# Greasy Strands, Charged Edges: Fitting a Minibinder to a DUF6314 Family Protein

A binding site built on the face of a beta sheet poses a mixed chemical problem. Aliphatic and aromatic side chains offer a greasy surface that rewards burial, but arginines and aspartates stand among them and pay a price if they are covered without a partner. Exposed loop backbone adds hydrogen-bonding groups that also need satisfying. A small helical binder has to answer all three demands with few residues.

The target here is a DUF6314 family protein from Frankiaceae, and the sequence shown may be one domain of it. Both the structures and the judgments about binding come from computation, with model-built interfaces scored and nothing measured in the laboratory.

Target sequence: MTQPSEQAPSDGYAAAAFVRLEGTWVLHRTISGIGTMEGEAVFGKLPSGVLRYREEGNLHLHSGYSGPAFREYYYLLEGNFIRVTFADVPPGERTFVNLRPERGDGDTFAAGGVHHCGPDVHSATYHFADESLAIMVEVRGPETNYTVHSVLTRRSNPADCLSSARHREMRGRAA

Starting binder sequence: MSPLERLLNLVKFIVRHAIPDEPHLKKVDEIMKNIDSMSDEELEKHSEELEKIKEEYYKKYGR

Structure prediction before any mutation:
């Protein structure tokens, strides 16, 4: 019994927030001064436990232009952190932000992170709730000042409100 | 391909990929706001700017 025991400062908030992410979400996004996007976002669990995030929808610019768009990230649970990484490389290699969720009101969590992209600073705030995920990214730099506000809402199924996102896979629906 | 068509194809590429560098979308939006009043020289200048963005995308995400 001489080995130091690893006692995680176990509030469990990162794991609790992370486990909520898996599944399919309705996406609404506002990019201040630029446009909006609506669509669908999916966190798909990989065998490694990493969540692959993919959003797809229509982007509408203030000029009147619109077209289909997509974006991908990886989310990794690493102790008390959720690491969000860009999908242009394998998971974990190019970090956007590291999030350390803290308990909010009720059964919610919040976290912030900062990403430096050349002269620009991206300040991200994540709010994790049971039926929603809100992400606010403020981008500031010498020639850049805008905010990206994304709201993801989980499709509700009142008949199965106690069943989590796995409901669609556990029902054994007839093929 | 006309200078206008070339620029519009580059705009479609940037929007389609929703590239995370948000200044690219702001640049596209400003181009589209003014596109009807642009000379061929202006169209070609913006196309060169968007070509650099496209090349950067392939360096990051392509092979």
């Amino acid at each position: 019994m001489t080995q130091p025991s690893e006692q995680a400062p176990s509030d469990g908030y990162a794991a609790a927030a992370f486990v909520r992410l898996e599944g399919t979400w309705v996406l609404h996004r506002t990019i201040s001064g630029i446009g909006t996007m609506e669509g669908e976002a999916v966190f798909g669990k990989l065998p490694s436990g990493v969540l692959r995030y993919r959003e797809e929808g229509n982007l509408h610019l203030h000029s009147g232009y619109s077209g289909p768009a997509f974006r991908e990230y990886y989310y990794l649970l690493e102790g008390n952190f959720i690491r969000v990484t860009f999908a242009d490389v394998p998971p974990g290699e190019r970090t956007f932000v590291n999030l350390r969720p803290e308990r909010g009101d009720g059964d919610t969590f919040a976290a912030g992170g900062v990403h430096h992209c050349g002269p620009d600073v991206h300040s991200a705030t994540y709010h994790f709730a049971d039926e929603s995920l809100a992400i606010m990214v403020e981008v500031r730099g010498p020639e850049t000042n805008y905010t990206v506000h994304s709201v993801l809402t989980r499709r509700s199924n009142p008949a199965d409100c106690l069943s989590s996102a796995r409901h669609r896979e556990m029902r054994g629906r007839a093929a | 391909m006309s200078p206008l068509e070339r620029l519009l194809n580059l705009v479609k590429f940037i929007v389609r990929h929703a590239i995370p560098d948000e200044p690219h979308l702001k640049k596209v939006d400003e181009i589209m706001k003014n596109i009807d009043s642009m000379s061929d020289e202006e169209l070609e200048k913006h196309s060169e700017e968007l070509e650099k963005i496209k090349e950067e995308y392939y360096k990051k995400y392509g092979r």

On the target, I31, I34, L59, L61, Y65 and F70 supply much of the greasy strand surface. R71 and D120 bring charge to the strands, D88 and R94 bring it to nearby loops, and H62 and S63 form a polar loop. The binder is a 63-residue minibinder with three helices. In the starting model, its V11 and V15 on helix 1 pack against the target's Y65, and its D29 on helix 2 hydrogen-bonds to the H62 and S63 loop. Its K60, on helix 3, lies near the target's R94, a pairing of like charges.

## 1. L25->P + Y61->F

The first trial joins two substitutions, L25->P on helix 2 and Y61->F on helix 3, and the pair is predicted to weaken binding. In the starting design, L25 packs on the target's L59 and Y61 rests against D88. The variant's model is too uncertain to show what replaces those contacts. Proline generally fits poorly within a helix, so a disturbed helix 2 is a plausible cause, but the pair cannot be separated here. The starting design remains the current lead.

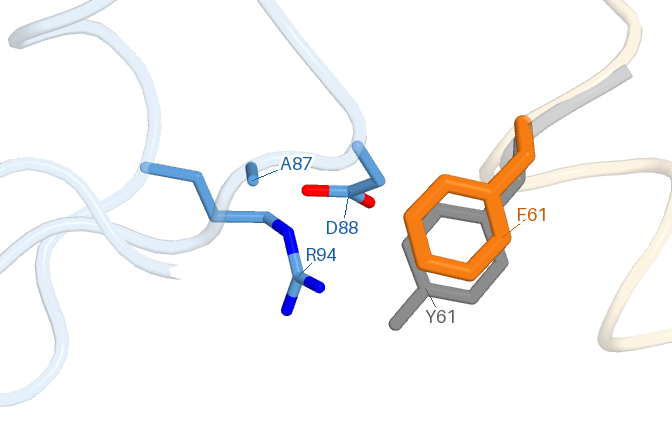
Y61->F beside the target's A87, D88 and R94, with the old side chain gray, the new one orange and the target blue; the variant is laid onto the earlier design's pose. These views use one predicted model apiece and draw its polar contacts as dashes; only those that persist from model to model count as bonds in the text.

## 2. D40->E + K60->R

Both substitutions in this trial, D40->E and K60->R on helix 3, preserve charge, and together they are computed to be favorable. Residue 40 has no steady contact with the target before or after. At residue 60, lysine merely sits near the target's R94, whereas arginine packs on both D88 and R94. Arginine's larger, flat charged group may make better use of this surface, although the like charge near R94 persists. The contacts point to residue 60, but the trial does not isolate it. Both substitutions are carried forward in the new current lead.

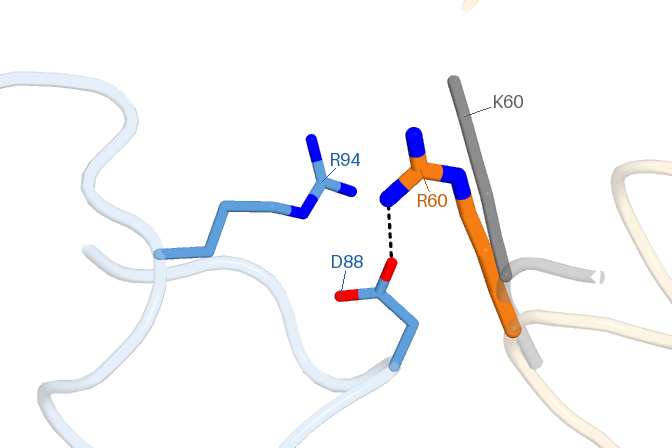
K60->R beside the target's D88 and R94.

## 3. H17->M + M32->S

Here H17->M on helix 1 is paired with M32->S on helix 2, and the calculation strongly disfavors the combination. In the current lead, H17 packs on the target's F70 and M32 packs on Y65, so both residues lie against aromatic rings. No trustworthy placement emerges for the variant, and its new contacts cannot be read. Serine is small and polar, and it probably covers Y65 less well than methionine does. How much of the loss belongs to either substitution stays unknown, and the current lead is kept.

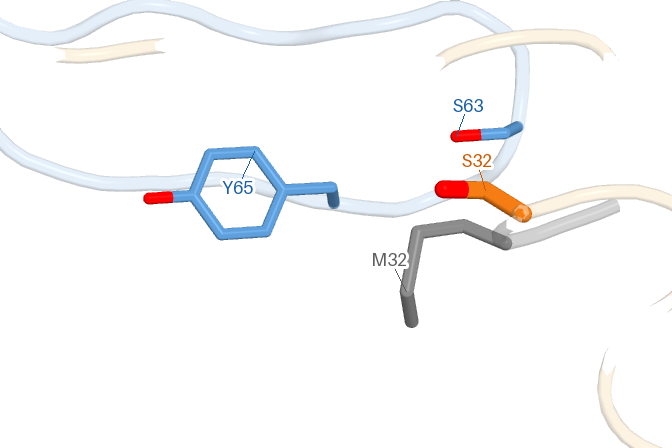
M32->S beside the target's S63 and Y65.

## 4. D29->N + R60->W

This trial combines D29->N on helix 2 with R60->W on helix 3, and the result is expected to be a weaker binder. The side chain of D29 hydrogen-bonds to S63 and to the backbone of H62 and S63. N29 keeps those bonds but packs only on L61, no longer on H62 or S63. W60 gives up the packing on D88 and R94, while its backbone hydrogen-bonds to R94. Elsewhere, the backbone of H17 gains a hydrogen bond to R71 and E22 loses V148. Both substitutions remove a charge, which may matter, but their effects are entangled. Neither is adopted.

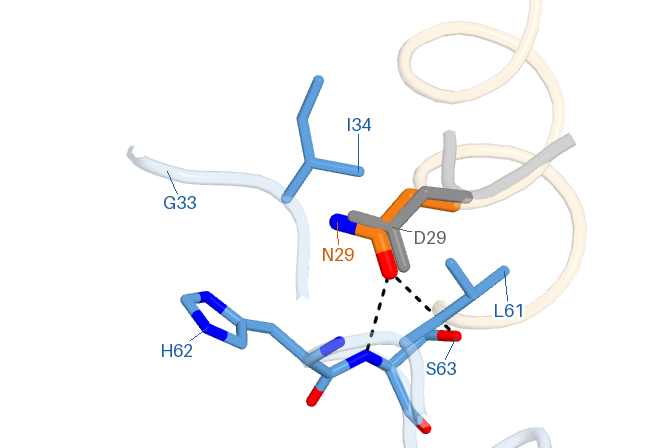
D29->N beside the target's G33, I34, L61, H62 and S63.

## 5. E22->L

A single substitution at the start of helix 2, E22->L, leaves predicted binding about the same. Glutamate packs on the target's I31, Y146 and V148 in the current lead. Leucine holds on to Y146 and V148 but loses I31. A greasy side chain should suit these neighbors better than a charged one, and the lost contact with I31 may offset that advantage. With no clear gain, the current lead retains E22.

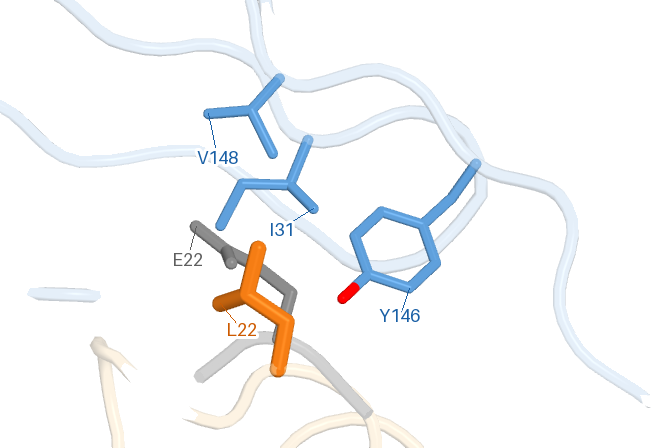
E22->L beside the target's I31, Y146 and V148.

## 6. V11->P + R60->I

V11->P on helix 1 and R60->I on helix 3 are tried together, and the prediction is a large loss of binding. V11 packs on the target's Y65, and R60 packs on D88 and R94. The variant's interface is not modelled with enough confidence to describe. Proline within helix 1 probably disturbs the helix that presents V11, while isoleucine removes the charge at residue 60. The trial cannot apportion the damage, and the current lead stands.

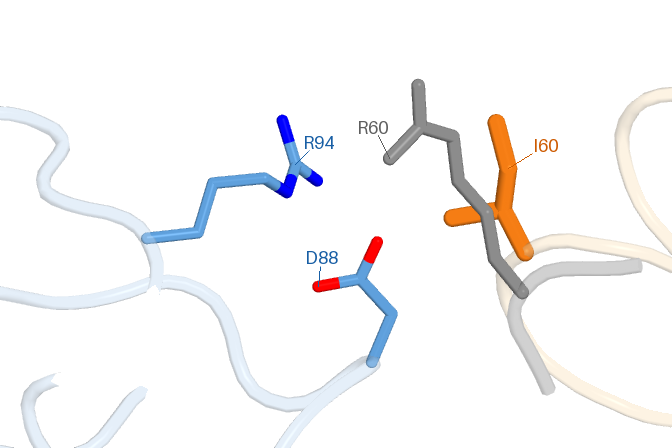
R60->I beside the target's D88 and R94, with the variant laid onto the earlier design's pose.

## 7. Y61->F

Y61->F returns, this time alone, and the calculation sees essentially no change. Tyrosine and phenylalanine both pack on the target's D88, and the only listed loss is E22's contact with V148. The aromatic ring is common to both residues, so the hydroxyl group probably contributes little here. The result also makes Y61->F a less likely culprit in the first trial, though the current lead now differs slightly from the design used there. Tyrosine stays.

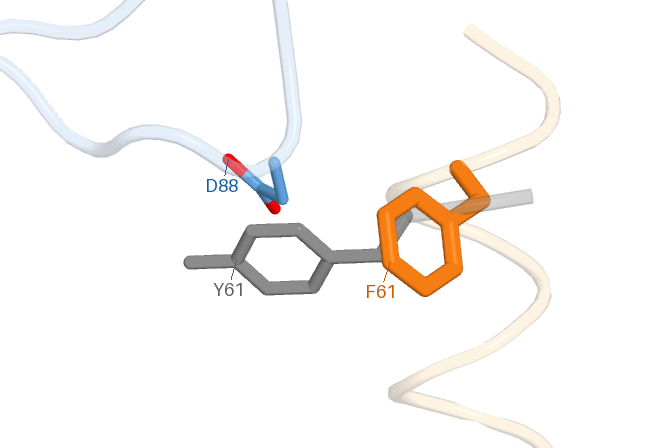
Y61->F beside the target's D88, with the old binder laid onto the new pose.

## 8. P23->K

P23->K replaces a proline in the first turn of helix 2 and is predicted to strengthen binding. Proline packs on the target's Y146. Lysine keeps that contact, forms a salt bridge with D120 and makes a backbone hydrogen bond to Y146. Nearby, the binder's L25 also comes to pack on I34. The most direct inference is that lysine's positive charge answers the negative charge of D120, which proline cannot do. K23 enters the current lead.

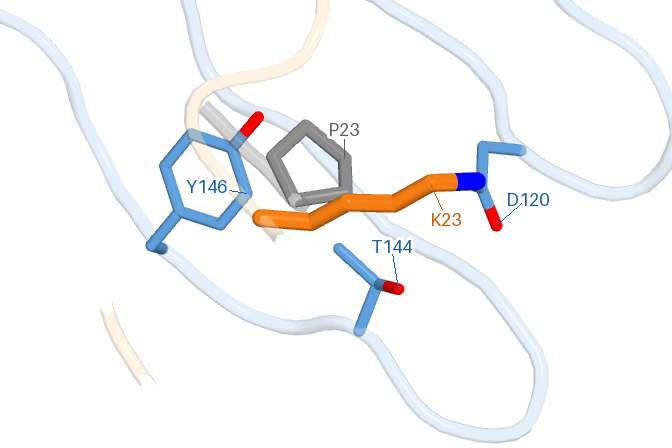
P23->K beside the target's D120, T144 and Y146.

## 9. E22->L

E22->L is tested again, now with K23 next to it, and the calculation once more finds about the same binding. In this lead, E22 packs on the target's I31, Y146 and V148 and also forms a salt bridge with R71. Leucine keeps the packing on Y146 and V148 but gives up I31 and the salt bridge. Better greasy matching may be paying for the lost charge pairing without producing a surplus. The current lead is unchanged.

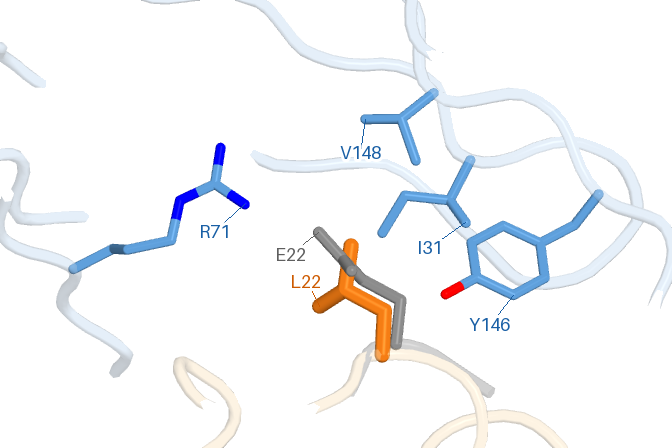
E22->L beside the target's I31, R71, Y146 and V148.

## 10. I19->L

In the loop between helices 1 and 2, I19->L is computed to be favorable. The two side chains have the same atoms arranged differently, and both pack on the target's R71. The listed contacts therefore do not explain the improvement. Leucine's different branching may let it settle better in this spot, but that is only a suggestion. L19 is carried forward.

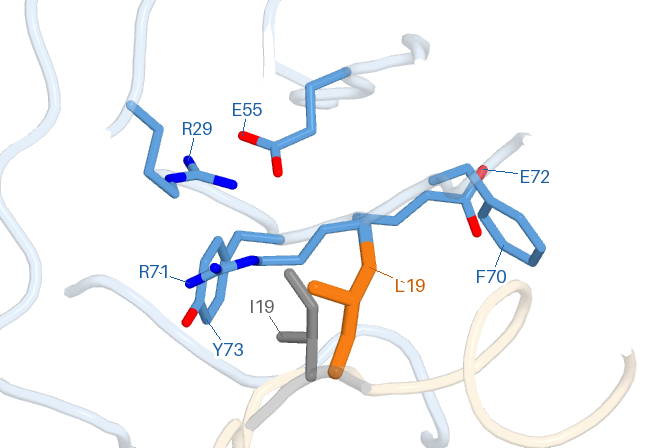
I19->L beside the target's R29, E55, F70, R71, E72 and Y73.

## 11. D29->S

D29->S swaps a charged helix 2 residue for a small, neutral one, and the calculation disfavors it. Aspartate packs on the target's L61, H62 and S63, and its side chain hydrogen-bonds to S63 and to the backbone of both loop residues. Serine still packs on L61 and hydrogen-bonds to S63, and its own backbone makes a further bond to S63. The side-chain bonds to the loop backbone are gone, as is the packing on H62 and S63. Serine's shorter, uncharged side chain probably serves this polar loop less fully. D29 remains in the current lead.

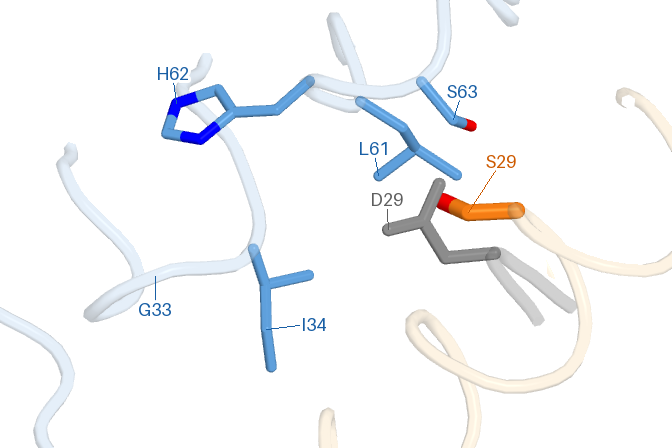
D29->S beside the target's G33, I34, L61, H62 and S63.

## 12. E22->L

The same E22->L substitution is now made in a lead that carries both K23 and L19, and this time it is predicted to strengthen binding by a large margin. Leucine keeps I31, Y146 and the backbone hydrogen bond to Y146, while losing V148 and the salt bridge with R71. K23 also loses its contacts with Y146. In exchange, L19 packs on A69 and gains a backbone hydrogen bond to R71.

The previous test of this substitution differs only in having I19, so the benefit appears to depend on leucine at residue 19. The two greasy side chains may work together, though the contacts do not prove it. L22 joins the current lead.

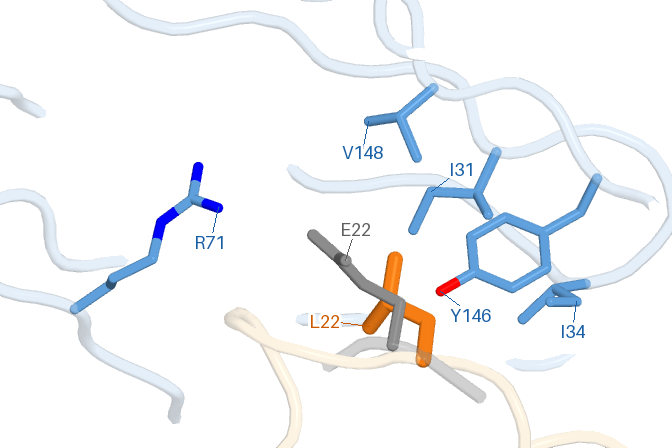
E22->L beside the target's I31, I34, R71, Y146 and V148.

## 13. L19->A

L19->A trims the loop residue to a single methyl group, and binding is predicted to fall sharply. In the current lead, L19 packs on the target's M37, L59, A69, F70 and R71, and its backbone hydrogen-bonds to R71. Alanine touches only R71. The binder's L25 moves onto L59, which evidently does not compensate in the calculation. Alanine is probably too small to cover the greasy surface that leucine reaches. The substitution is not kept.

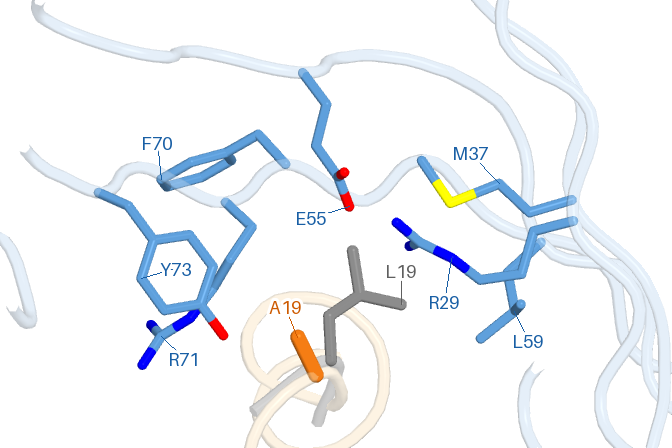
L19->A beside the target's R29, M37, E55, L59, F70, R71 and Y73.

## 14. D21->K

D21->K reverses a charge in the same loop, and the outcome is expected to be a weaker binder. On paper the exchange looks sensible, because D21 sits near the target's D120, a pairing of like charges. Yet K21 makes only slight contact with C117 and Y146, with no salt bridge to D120. At a distance, R60 loses its backbone hydrogen bond to R94 and its like charge again lies close to that residue. These shifts may contribute, but the contacts do not fully explain the loss. D21 stays.

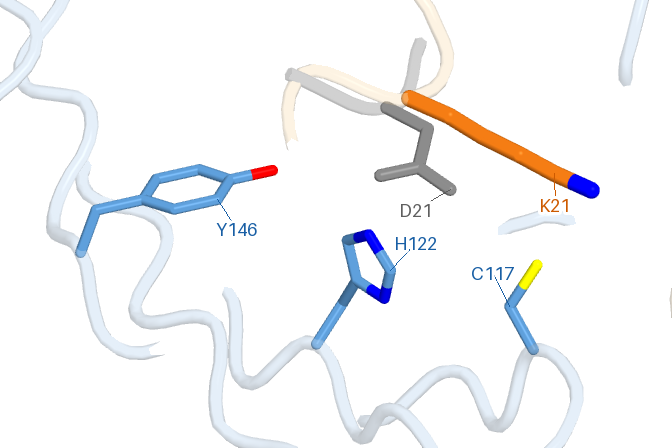
D21->K beside the target's C117, H122 and Y146.

## 15. L19->Y

L19->Y takes the loop residue in the opposite direction from alanine, toward a large aromatic ring, and the calculation strongly disfavors it. Tyrosine keeps only the packing on the target's R71, losing M37, L59, A69, F70 and the backbone hydrogen bond. L25 shifts onto L59, while helix 3 loses the R60 backbone bond to R94 and the packing of Y61 on F86. Tyrosine is probably too bulky for the place that leucine occupies. The current lead keeps L19.

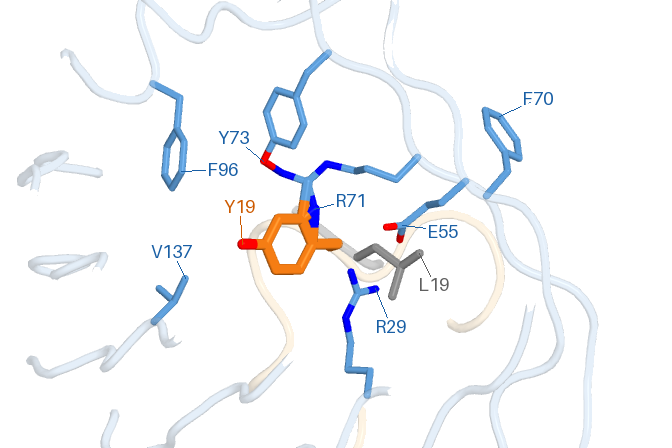
L19->Y beside the target's R29, E55, F70, R71, Y73, F96 and V137.

## 16. V28->I

V28->I lengthens a helix 2 side chain by one carbon, and it is computed to be unfavorable. Valine only grazes the target's L61, whereas isoleucine packs on it properly. Greater contact would ordinarily suggest a gain, so the contacts do not explain this result. The extra carbon may be awkward to accommodate, but nothing listed shows where. V28 is retained.

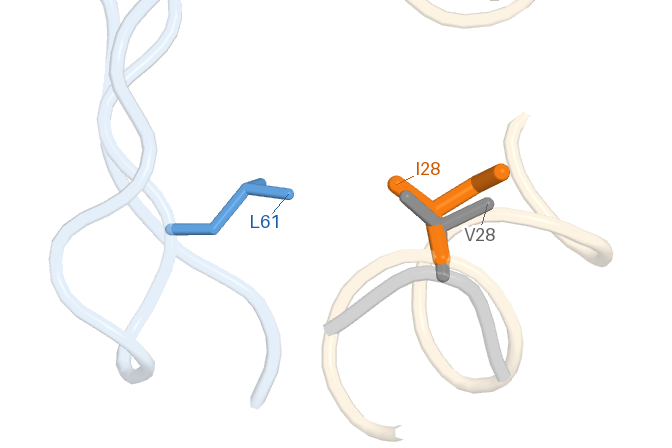
V28->I beside the target's L61.

## 17. D29->L

D29->L puts a greasy side chain where the current lead has a charged one, and a large loss of binding is predicted. Aspartate's side chain hydrogen-bonds to the target's S63 and to the backbone of H62 and S63. Leucine's new surroundings cannot be read reliably from the model. Even so, its side chain cannot hydrogen-bond, which probably leaves the polar loop poorly served. D29 holds its place.

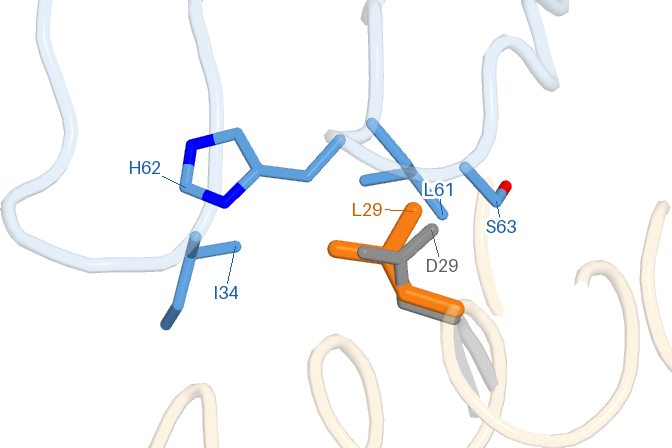
D29->L beside the target's I34, L61, H62 and S63, with the variant laid onto the earlier design's pose.

## 18. R60->K

R60->K restores the original lysine on helix 3, and predicted binding stays about the same. In the current lead, R60's listed contact is a backbone hydrogen bond to the target's R94, and K60 makes the same bond. Because the backbone forms it, the choice between two positively charged side chains may matter little here. The earlier gain with arginine came alongside D40->E, so this result leaves its source open. The lead keeps R60.

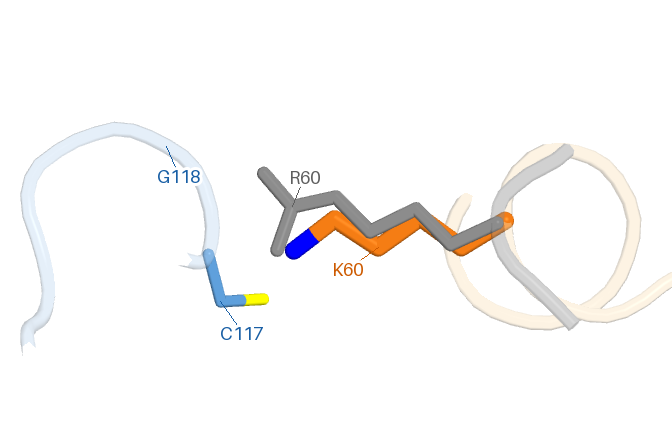
R60->K beside the target's C117 and G118.

## 19. D29->H

D29->H offers the loop a ring that is polar but lacks aspartate's negative charge, and the substitution is expected to give a much weaker binder. Histidine packs on the target's I34, H62 and S63, but it loses L61 and every hydrogen bond that D29 makes. L25 gains L59, while helix 3 loses the R60 backbone bond to R94 and the packing of Y61 on F86. Contact with the loop is evidently not enough in the calculation; the missing hydrogen bonds are the likeliest reason. The current lead is unchanged.

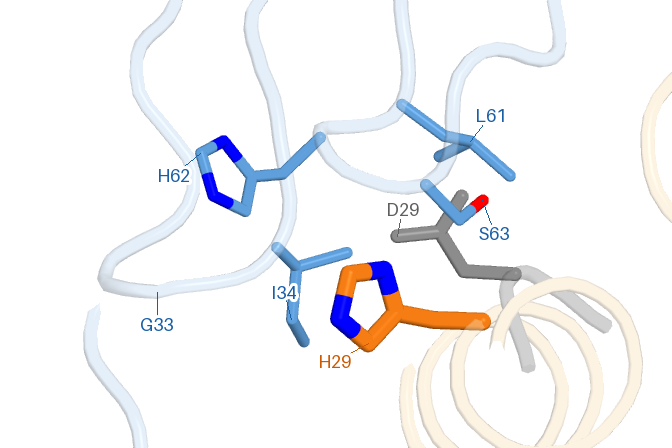
D29->H beside the target's G33, I34, L61, H62 and S63.

## The overall best design

The best design is the lead formed when L22 joins K23 and L19, and it also carries E40 and R60. It is predicted to bind far more strongly than the starting design. Its modelled interface is confident, but whether it binds in reality is unknown.

Final binder sequence: MSPLERLLNLVKFIVRHALPDLKHLKKVDEIMKNIDSMSEEELEKHSEELEKIKEEYYKRYGR

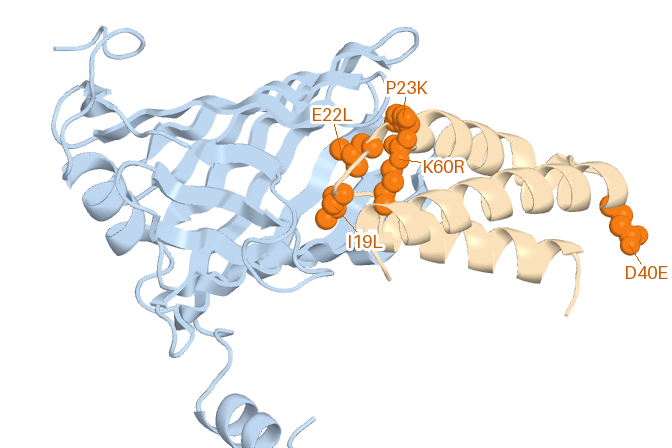
The whole final complex, with the target in pale blue, the binder in pale orange and the side chains that differ from the start shown as orange spheres.

## What this target wants from a binder

The predictions favor a greasy center held in place by a few well-aimed polar contacts. At residue 19, the binder wants leucine: isoleucine scores less well, and alanine and tyrosine are both strongly disfavored, so size and shape matter together. Residue 22 also favors leucine, against the target's I31 and Y146, but the gain appears only once residue 19 is leucine. A substitution that seems neutral in one lead can therefore deserve another test in a later one.

Residue 29 calls for aspartate, whose side chain hydrogen-bonds to the H62 and S63 loop. Serine, leucine and histidine are each predicted to do worse alone; asparagine was tried only beside R60->W, so its own effect is unresolved. Residue 23 favors lysine over proline, plausibly because lysine pairs with the target's D120. That logic does not extend to residue 21, where lysine is disfavored despite the same nearby charge.

On helix 3, residue 60 accepts arginine or lysine about equally in the final lead, while tryptophan and isoleucine appear only in losing pairs. Residue 61 tolerates either tyrosine or phenylalanine in the one trial that isolates it. Valine is preferred to isoleucine at residue 28, a reminder that added contact does not guarantee a better prediction.

Some advice must stay tentative. Proline at residues 11 and 25 is best avoided, as are methionine at 17 and serine at 32, but each was tested only as part of a pair. V15 and R16, which meet L59, Y65, G67 and F70 in the final model, were never varied, so their importance is inferred from contacts alone.